The starting design is a helical minibinder of 94 residues, modelled against the YcgL domain-containing protein ACICU_01724 from Acinetobacter baumannii.

Target: MHCDIYRSSKKDEMYIYIARPNYPDETEQADPFEKVPEAVLQAFGRATFVMHLELAPTRKLARVNVLHVLDSLQTKGFFIQMPPEGLINPNAVEPEGLRGA

Starting binder: MSRRELLRRALEILEKIEALSRRKRRIEIDFTIQGHEDLLIEAFRAIGAASDFERLYGLLVLVVNAPSKRIRRERLREFRRFLRRVMRKFERAQ

Modelled complex:
């Protein structure tokens, strides 16, 4: 699955993955954040493009479970990766062991 | 891609990783490795350093999941030290 990754202006090391179902077509997407709830966009601030990634179930990401990312991209069209410290919202911080479990 | 070009591209990616390591963007190191994984694995193998790639990534995982800012800073110094050692291997292999 292809996605684009953006960096938050409001929180260091907070990222959003946006599904790119029509990759590599860049010209068809008018608003990459159209499926993202307004409350999430408010908390995220300005989004700075970081890079495109292709994700697969076998990929081992350093902080998050790729299967959870893929599920979120498939069902919602986006995934929020919280900062390592979890300082934004304690209830939103994924357990450290999730990557290894 | 030729061996020389492979090693040159790998060194460029490692230089980007080093630059990222000096900023509050350590997670983007993981993104960078993921986006270039096949190239990096091939390059590390080509210089006989496949285990160095595994160690470099393991050090990154330790940095990203450090339980405090103090421990993260210490682990980041170790990551950068090892990264520079690997970069020197690539430079000598040019």
């Amino acid at each position: 699955m292809h996605c684009d990754i953006y960096r938050s202006s409001k929180k260091d090391e907070m990222y959003i993955y946006i599904a790119r179902p029509n990759y590599p077509d860049e010209t068809e997407q008018a608003d990459p954040f159209e499926k993202v709830p307004e409350a999430v966009l408010q908390a995220f601030g300005r989004a700075t493009f970081v890079m495109h990634l292709e994700l697969a179930p076998t990929r081992k990401l350093a902080r998050v479970n790729v299967l959870h990312v893929l599920d979120s991209l498939q069902t919602k069209g986006f995934f929020i990766q919280m900062p390592p410290e979890g300082l934004i919202n304690p209830n939103a911080v994924e357990p450290e062991g999730l990557r290894g479990a | 891609m030729s061996r020389r070009e492979l090693l040159r591209r790998a060194l460029e990616i490692l230089e980007k990783i080093e630059a990222l390591s000096r900023r509050k963007r350590r997670i983007e190191i993981d993104f960078t490795i993921q986006g270039h994984e096949d190239l990096l694995i091939e390059a590390f193998r080509a210089i006989g350093a496949a285990s160095d790639f595994e160690r470099l990534y393991g050090l990154l995982v330790l940095v990203v999941n450090a339980p405090s800012k103090r421990i993260r800073r210490e682990r980041l110094r170790e990551f950068r030290r090892f990264l520079r050692r690997v970069m020197r291997k690539f430079e000598r292999a040019q």

The binder's second helix lies across the target's strands. Its F31 rests on target I5, Y15, Y17, M51 and L53, its I27 touches target E13, Y15 and R63, and its E28 pairs with target R7. In the preceding loop, binder K24 and R25 meet target D12 and R7, respectively. From the third helix, binder Y57, V61, V64 and N65 gather around the target loop carrying A62 and R63. All structures and effects of edits described here come from prediction, not measurement.

The first round tries I27D, which is computed to be favorable. The aspartate still touches target Y15, and it adds a salt bridge to target R63 and a hydrogen bond to target Q81, neither of which an isoleucine side chain can make. These polar partners seem to outweigh the like charge of nearby target E13. The edit is carried forward.

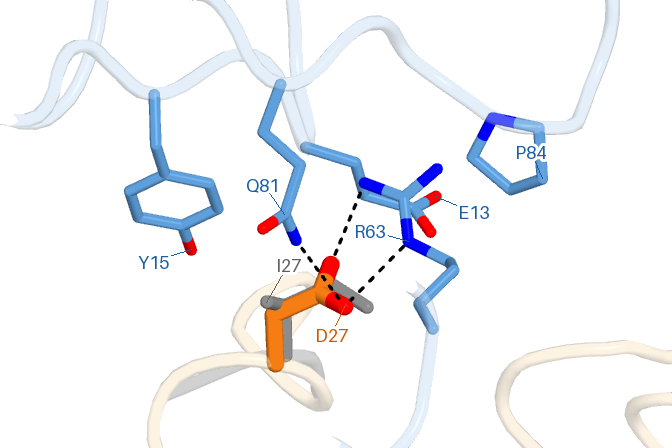
Binder I27D near target E13, Y15, R63 and Q81, with the old side chain gray, the new one orange and target residues blue. Here and below, any dashes link polar atoms that lie close in one sampled model; the discussion ignores those that don't recur across predictions.

Next comes G35A/V64I/N65D/R72K, and the calculation rates it about level with the best design so far. Binder position 65 gives up its hydrogen bond to the backbone of target A62, and position 72 its salt bridge to target E13. Binder I64 still meets target R63, while A35 stays at the margin. The lost bonds may be minor or offset within the group. None of these edits is kept.

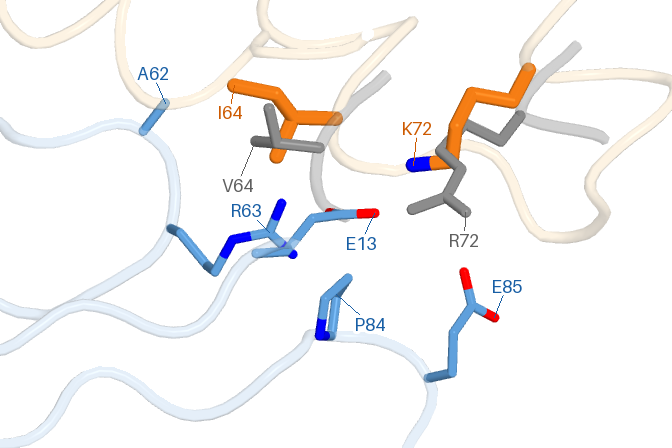
Binder V64I and R72K with target E13, A62 and R63.

Q34N also leaves the prediction essentially unchanged. The shorter amide keeps the hydrogen bond to the backbone of target K60 and leans on target L61 instead of L53. Either length appears to serve here, and the glutamine stays.

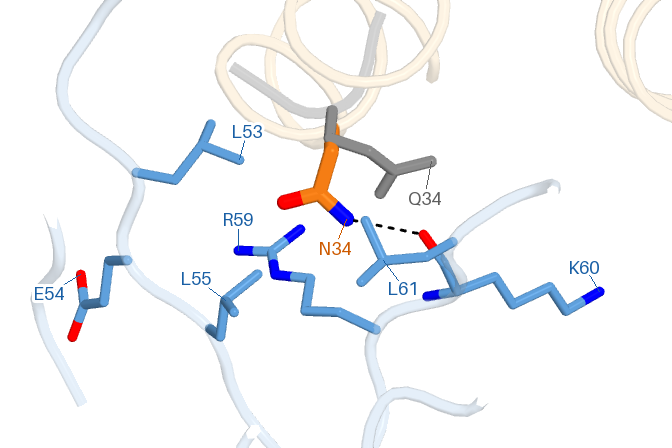
Binder Q34N beside target L53, R59, K60 and L61.

Round four, F31W, gives a predicted loss. Tryptophan retains the phenylalanine's contacts with target I5, Y15, Y17 and M51 and also reaches L53. Nearby, however, binder D30 parts from target L61, binder Q34 from target L53, and binder E37 loses its salt bridge to target R59. The larger ring may be nudging the helix out of place, a reason to judge an edit by its neighbors too. Phenylalanine remains.

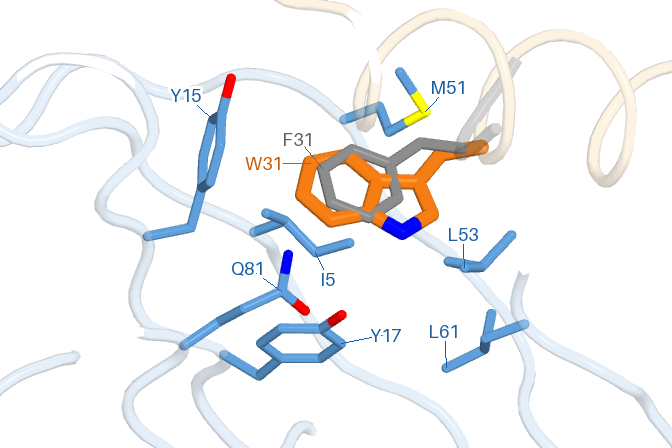
Binder F31W among target I5, Y15, Y17, M51 and L53.

L6A/D27G/T32V/E37L is disfavored by the calculation and set aside. Glycine at binder position 27 removes the links to target R63 and Q81, and leucine at 37 replaces a salt bridge to target R59 with simple packing. Binder position 6 is off the interface, and 32 only grazes target M51. Given the first round, losing the aspartate plausibly contributes, but its share cannot be separated.

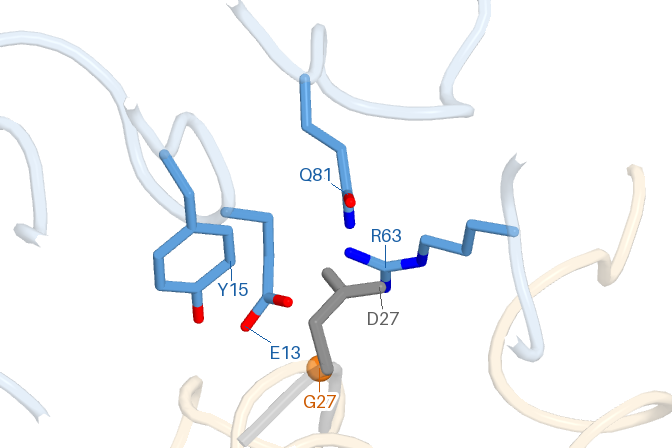
Binder D27G with target E13, Y15, R63 and Q81.

Round six makes S51E/G58S/R70E/E91R, for a slight predicted gain. None of these binder positions has a steady contact with the target before or after, so the contacts do not explain the result. All four edits join I27D in the best design so far.

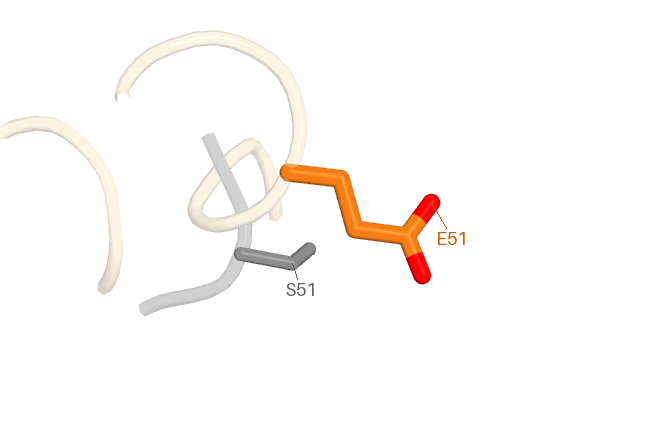
Binder S51E, with no target residue near enough to be drawn.

D30M/V61D/N65I is computed to be strongly unfavorable, and the binder can no longer be placed reliably. All three original residues met target A62: binder D30 and N65 hydrogen-bonded to its backbone, and V61 packed against it. Removing both polar groups while putting a charge at a nonpolar contact probably spoils the match to this loop, though no single edit can be blamed. The set is dropped.

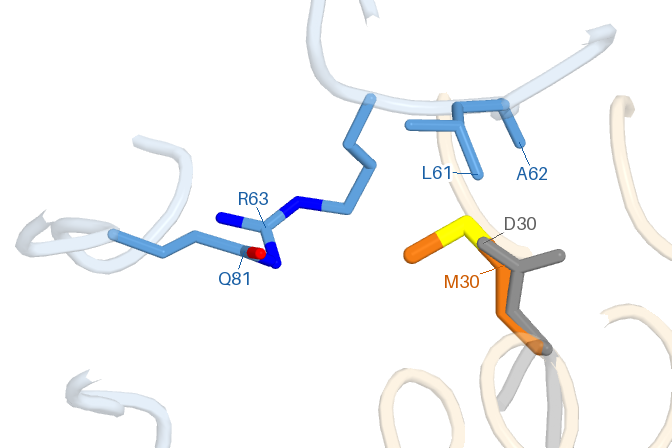
Binder D30M with target L61, A62, R63 and Q81.

With L6V/T32V/F82H, the calculation points to a probable loss, and the edits are not adopted. Binder positions 6 and 82 have no lasting target partner, and position 32 just brushes target M51 either way. Elsewhere, binder R26 loses its salt bridge to target E13 and binder D27 its hydrogen bond to target Q81, so any cost may be indirect.

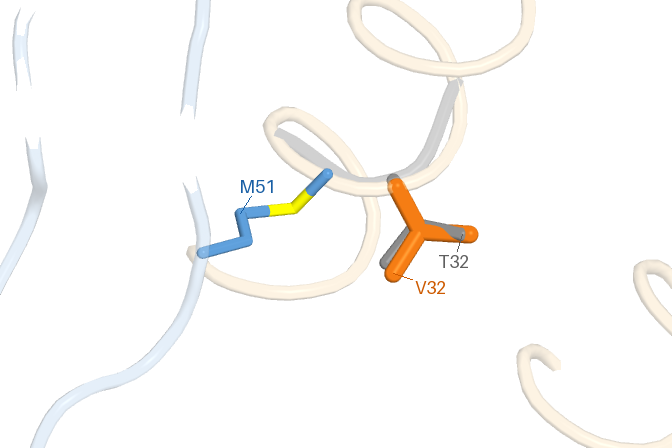
Binder T32V next to target M51.

Round nine tests T32V alone, and it is computed to be unfavorable. Valine resembles threonine in shape but has a methyl in place of the hydroxyl. Both make only glancing contact with target M51, so the contacts offer no clear cause. Threonine stays, and this edit may have contributed to the outcomes of rounds five and eight.

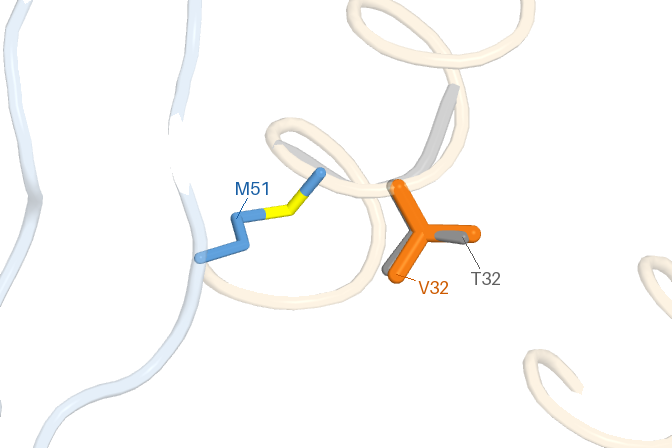
Binder T32V and target M51 in close-up.

K24G/R75N/F82H brings a predicted gain. Glycine gives up the lysine's packing and salt bridge with target D12, binder positions 75 and 82 remain off the interface, and binder K69 comes to rest on target L87. A more flexible loop might let the binder settle better, but the gain cannot be assigned to one edit. All three are carried forward.

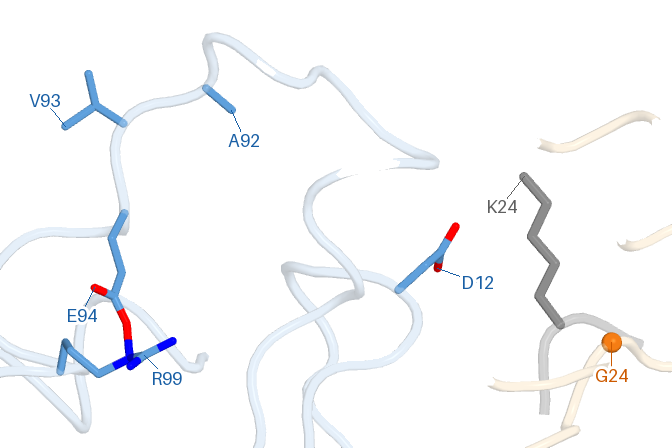
Binder K24G with target D12, A92, V93, E94 and R99.

Round eleven, G24K/E37L/Y57W, produces a large predicted loss, with no dependable binding arrangement. Beforehand, binder Y57 hydrogen-bonded to the backbone of target A62, E37 skimmed target R59, and G24 had no steady partner. A bulky tryptophan could crowd the target loop, but the restored lysine and the lost acid may also matter. The best design so far stands.

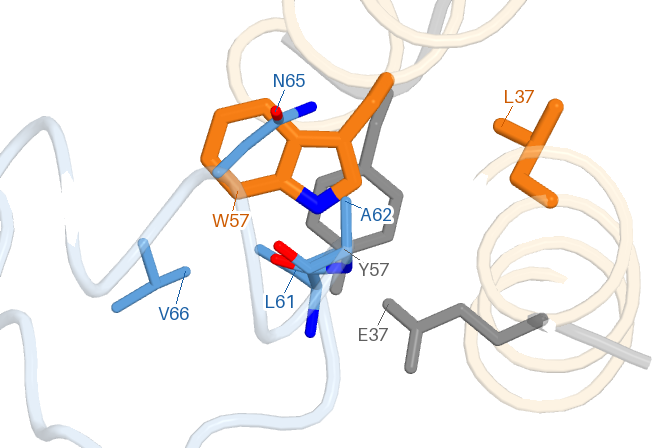
Binder Y57W and E37L, with the old binder laid onto the new pose, near target L61, A62, N65 and V66.

The calculation disfavors L7I/R26P/D27I/Y57F, which is discarded. Proline removes binder R26's salt bridge to target E13, and isoleucine at 27 touches target Y15 and R63 without the aspartate's polar bonds. Binder F57 packs against target L61 and A62 but has no hydroxyl to bond with the backbone, while position 7 stays out of contact. The added nonpolar packing seems not to repay the lost polar pairings.

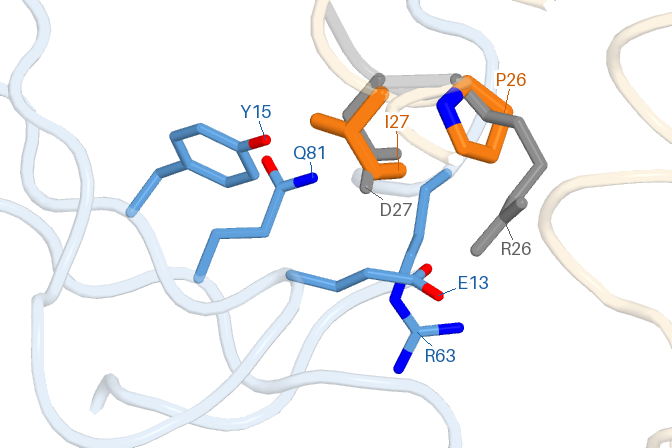
Binder D27I and R26P near target E13, Y15, R63 and Q81.

V64Y is strongly disfavored by the calculation, leaving the binder's placement uncertain. The valine sat against target A62 and R63, and a tyrosine ring probably needs more room than that spot offers. Isoleucine was accommodated within the group tried in round two, which suggests space for only a modest increase in size. Valine is retained.

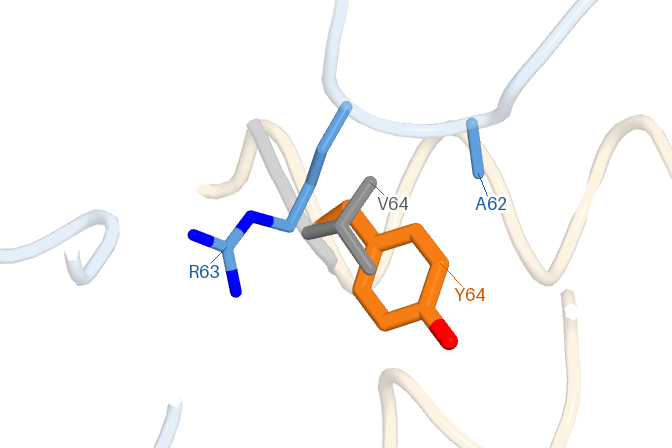
Binder V64Y beside target A62 and R63.

Round fourteen tries R25D, and the result is a large predicted loss. The arginine lay against target R7 despite their like charges, so an acid might look like a natural partner. Yet the aspartate forms no salt bridge there and hydrogen-bonds to target Y15 instead, while binder V61 leaves target A62 and binder K69 leaves target L87. Arginines can stack their flat ends, and such packing may matter more here than the repulsion. R25 stays.

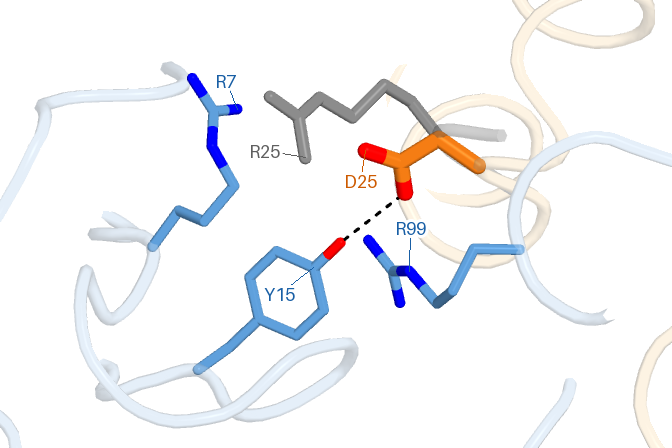
Binder R25D with target R7, Y15 and R99.

V64I/N65D/R72K makes little computed difference and is not taken up. Binder I64 keeps the packing on target A62 and R63 and bonds to R63 through its own backbone, and this time binder K72 preserves the salt bridge to target E13. Binder D65 again loses the bond to target A62, reinforcing the idea that this bond can be spared.

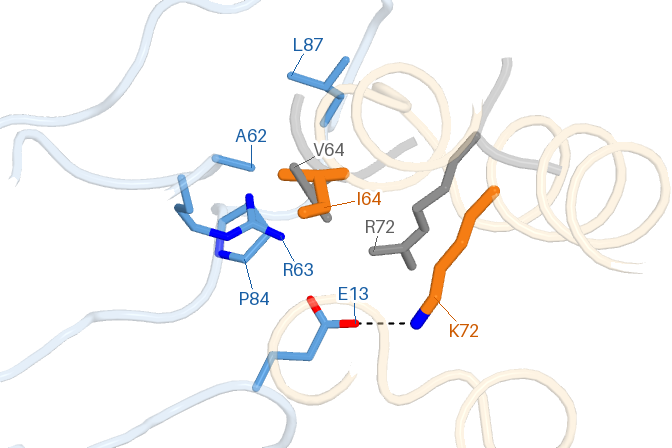
Binder V64I and R72K with target E13, A62, R63 and L87.

For Y57Q, the prediction is about neutral. Glutamine loses the tyrosine's hydrogen bond to the backbone of target A62 and finds no steady partner, while binder Q34 gains packing on target R59 and L61. The tyrosine appears dispensable, but with no gain from replacing it, it remains.

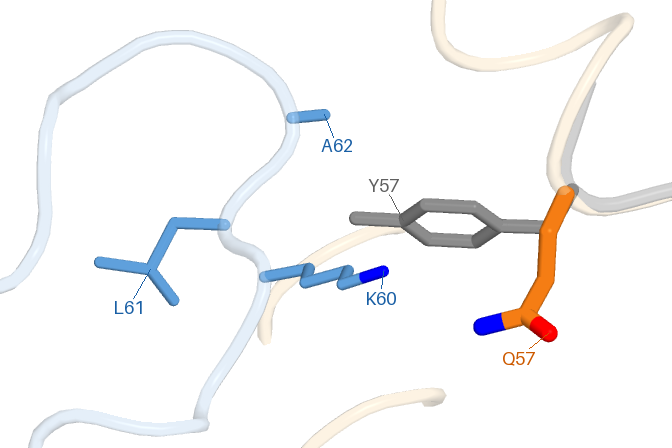
Binder Y57Q near target K60, L61 and A62.

E15R/R26I/T32V/Q34N is computed to be unfavorable and is left behind. Binder position 26 loses its salt bridge to target E13. Binder N34 keeps the bond to target K60 but lacks the glutamine's packing on target L53 and its side-chain bond to target R59. Binder position 15 is off the interface, and 32 still only skims target M51. Since T32V was disfavored alone, the lost contacts need not be the cause.

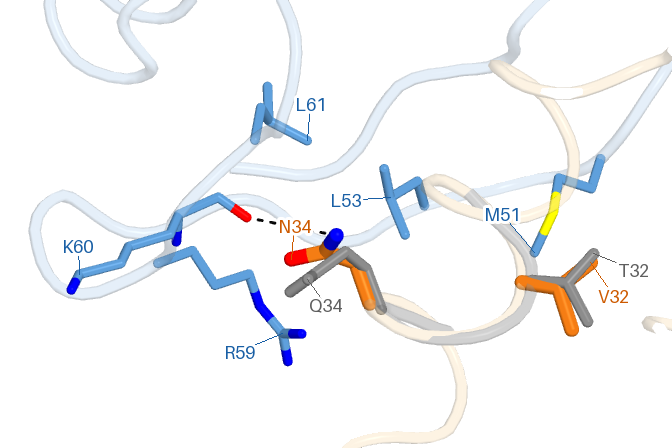
Binder Q34N and T32V with target M51, L53, R59 and K60.

Round eighteen, R26L/E28D/Q34N/E37P, shows a large predicted loss. Leucine cannot form the salt bridge to target E13. The shorter acid at binder position 28 still pairs with target R7 but no longer reaches target Y15 or V50, and binder N34 loses the hydrogen bonds to target R59. Binder P37 touches that arginine, though proline may also distort the helix. Several of these changes could contribute, and none is kept.

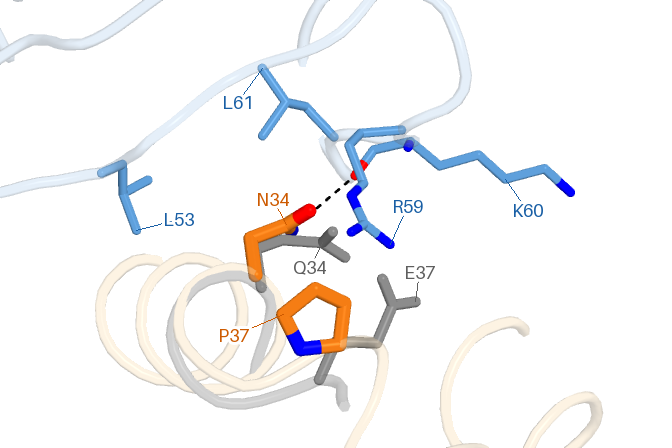
Binder Q34N and E37P with target L53, R59, K60 and L61.

The best design overall is the one from round ten, which combines I27D, S51E/G58S/R70E/E91R and K24G/R75N/F82H. It represents a large predicted gain over the start, and its interface is modelled with confidence.

Final binder: MSRRELLRRALEILEKIEALSRRGRRDEIDFTIQGHEDLLIEAFRAIGAAEDFERLYSLLVLVVNAPSKEIRRENLREFRRHLRRVMRKFRRAQ

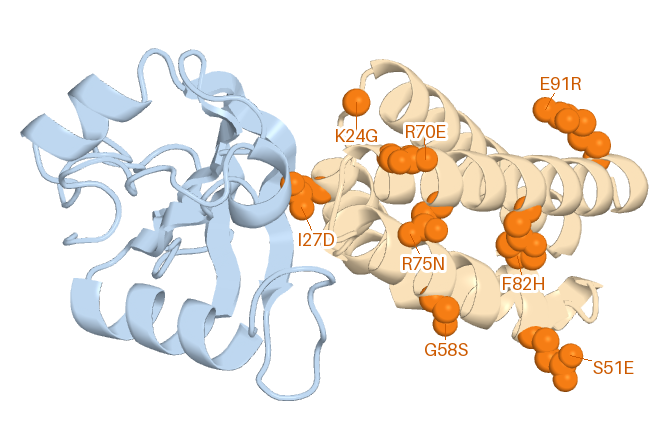
The whole final complex, with the target pale blue, the binder pale orange and side chains that differ from the start as orange spheres.

For this target, the predictions favor a helix with a nonpolar anchor flanked by well-placed polar groups. The anchor is binder F31, preferred over tryptophan on target I5, Y15, Y17 and M51. Aspartate at binder position 27, facing target R63 and Q81, is the one gain traced to a single edit. Arginine is strongly preferred to aspartate at binder position 25, even beside target R7. The favored design also keeps binder R26 against target E13, binder E28 against target R7 and Y15, and binder D30 and V61 against target A62, although these were changed only in groups.

Along the target's R59 to R63 loop, the predictions favor a compact aliphatic side chain at binder position 64, tolerate either amide at 34 when tested alone, and allow some latitude at 57 and 65. They argue against tyrosine at 64, valine at 32, and combinations that strip the second helix of its polar partners.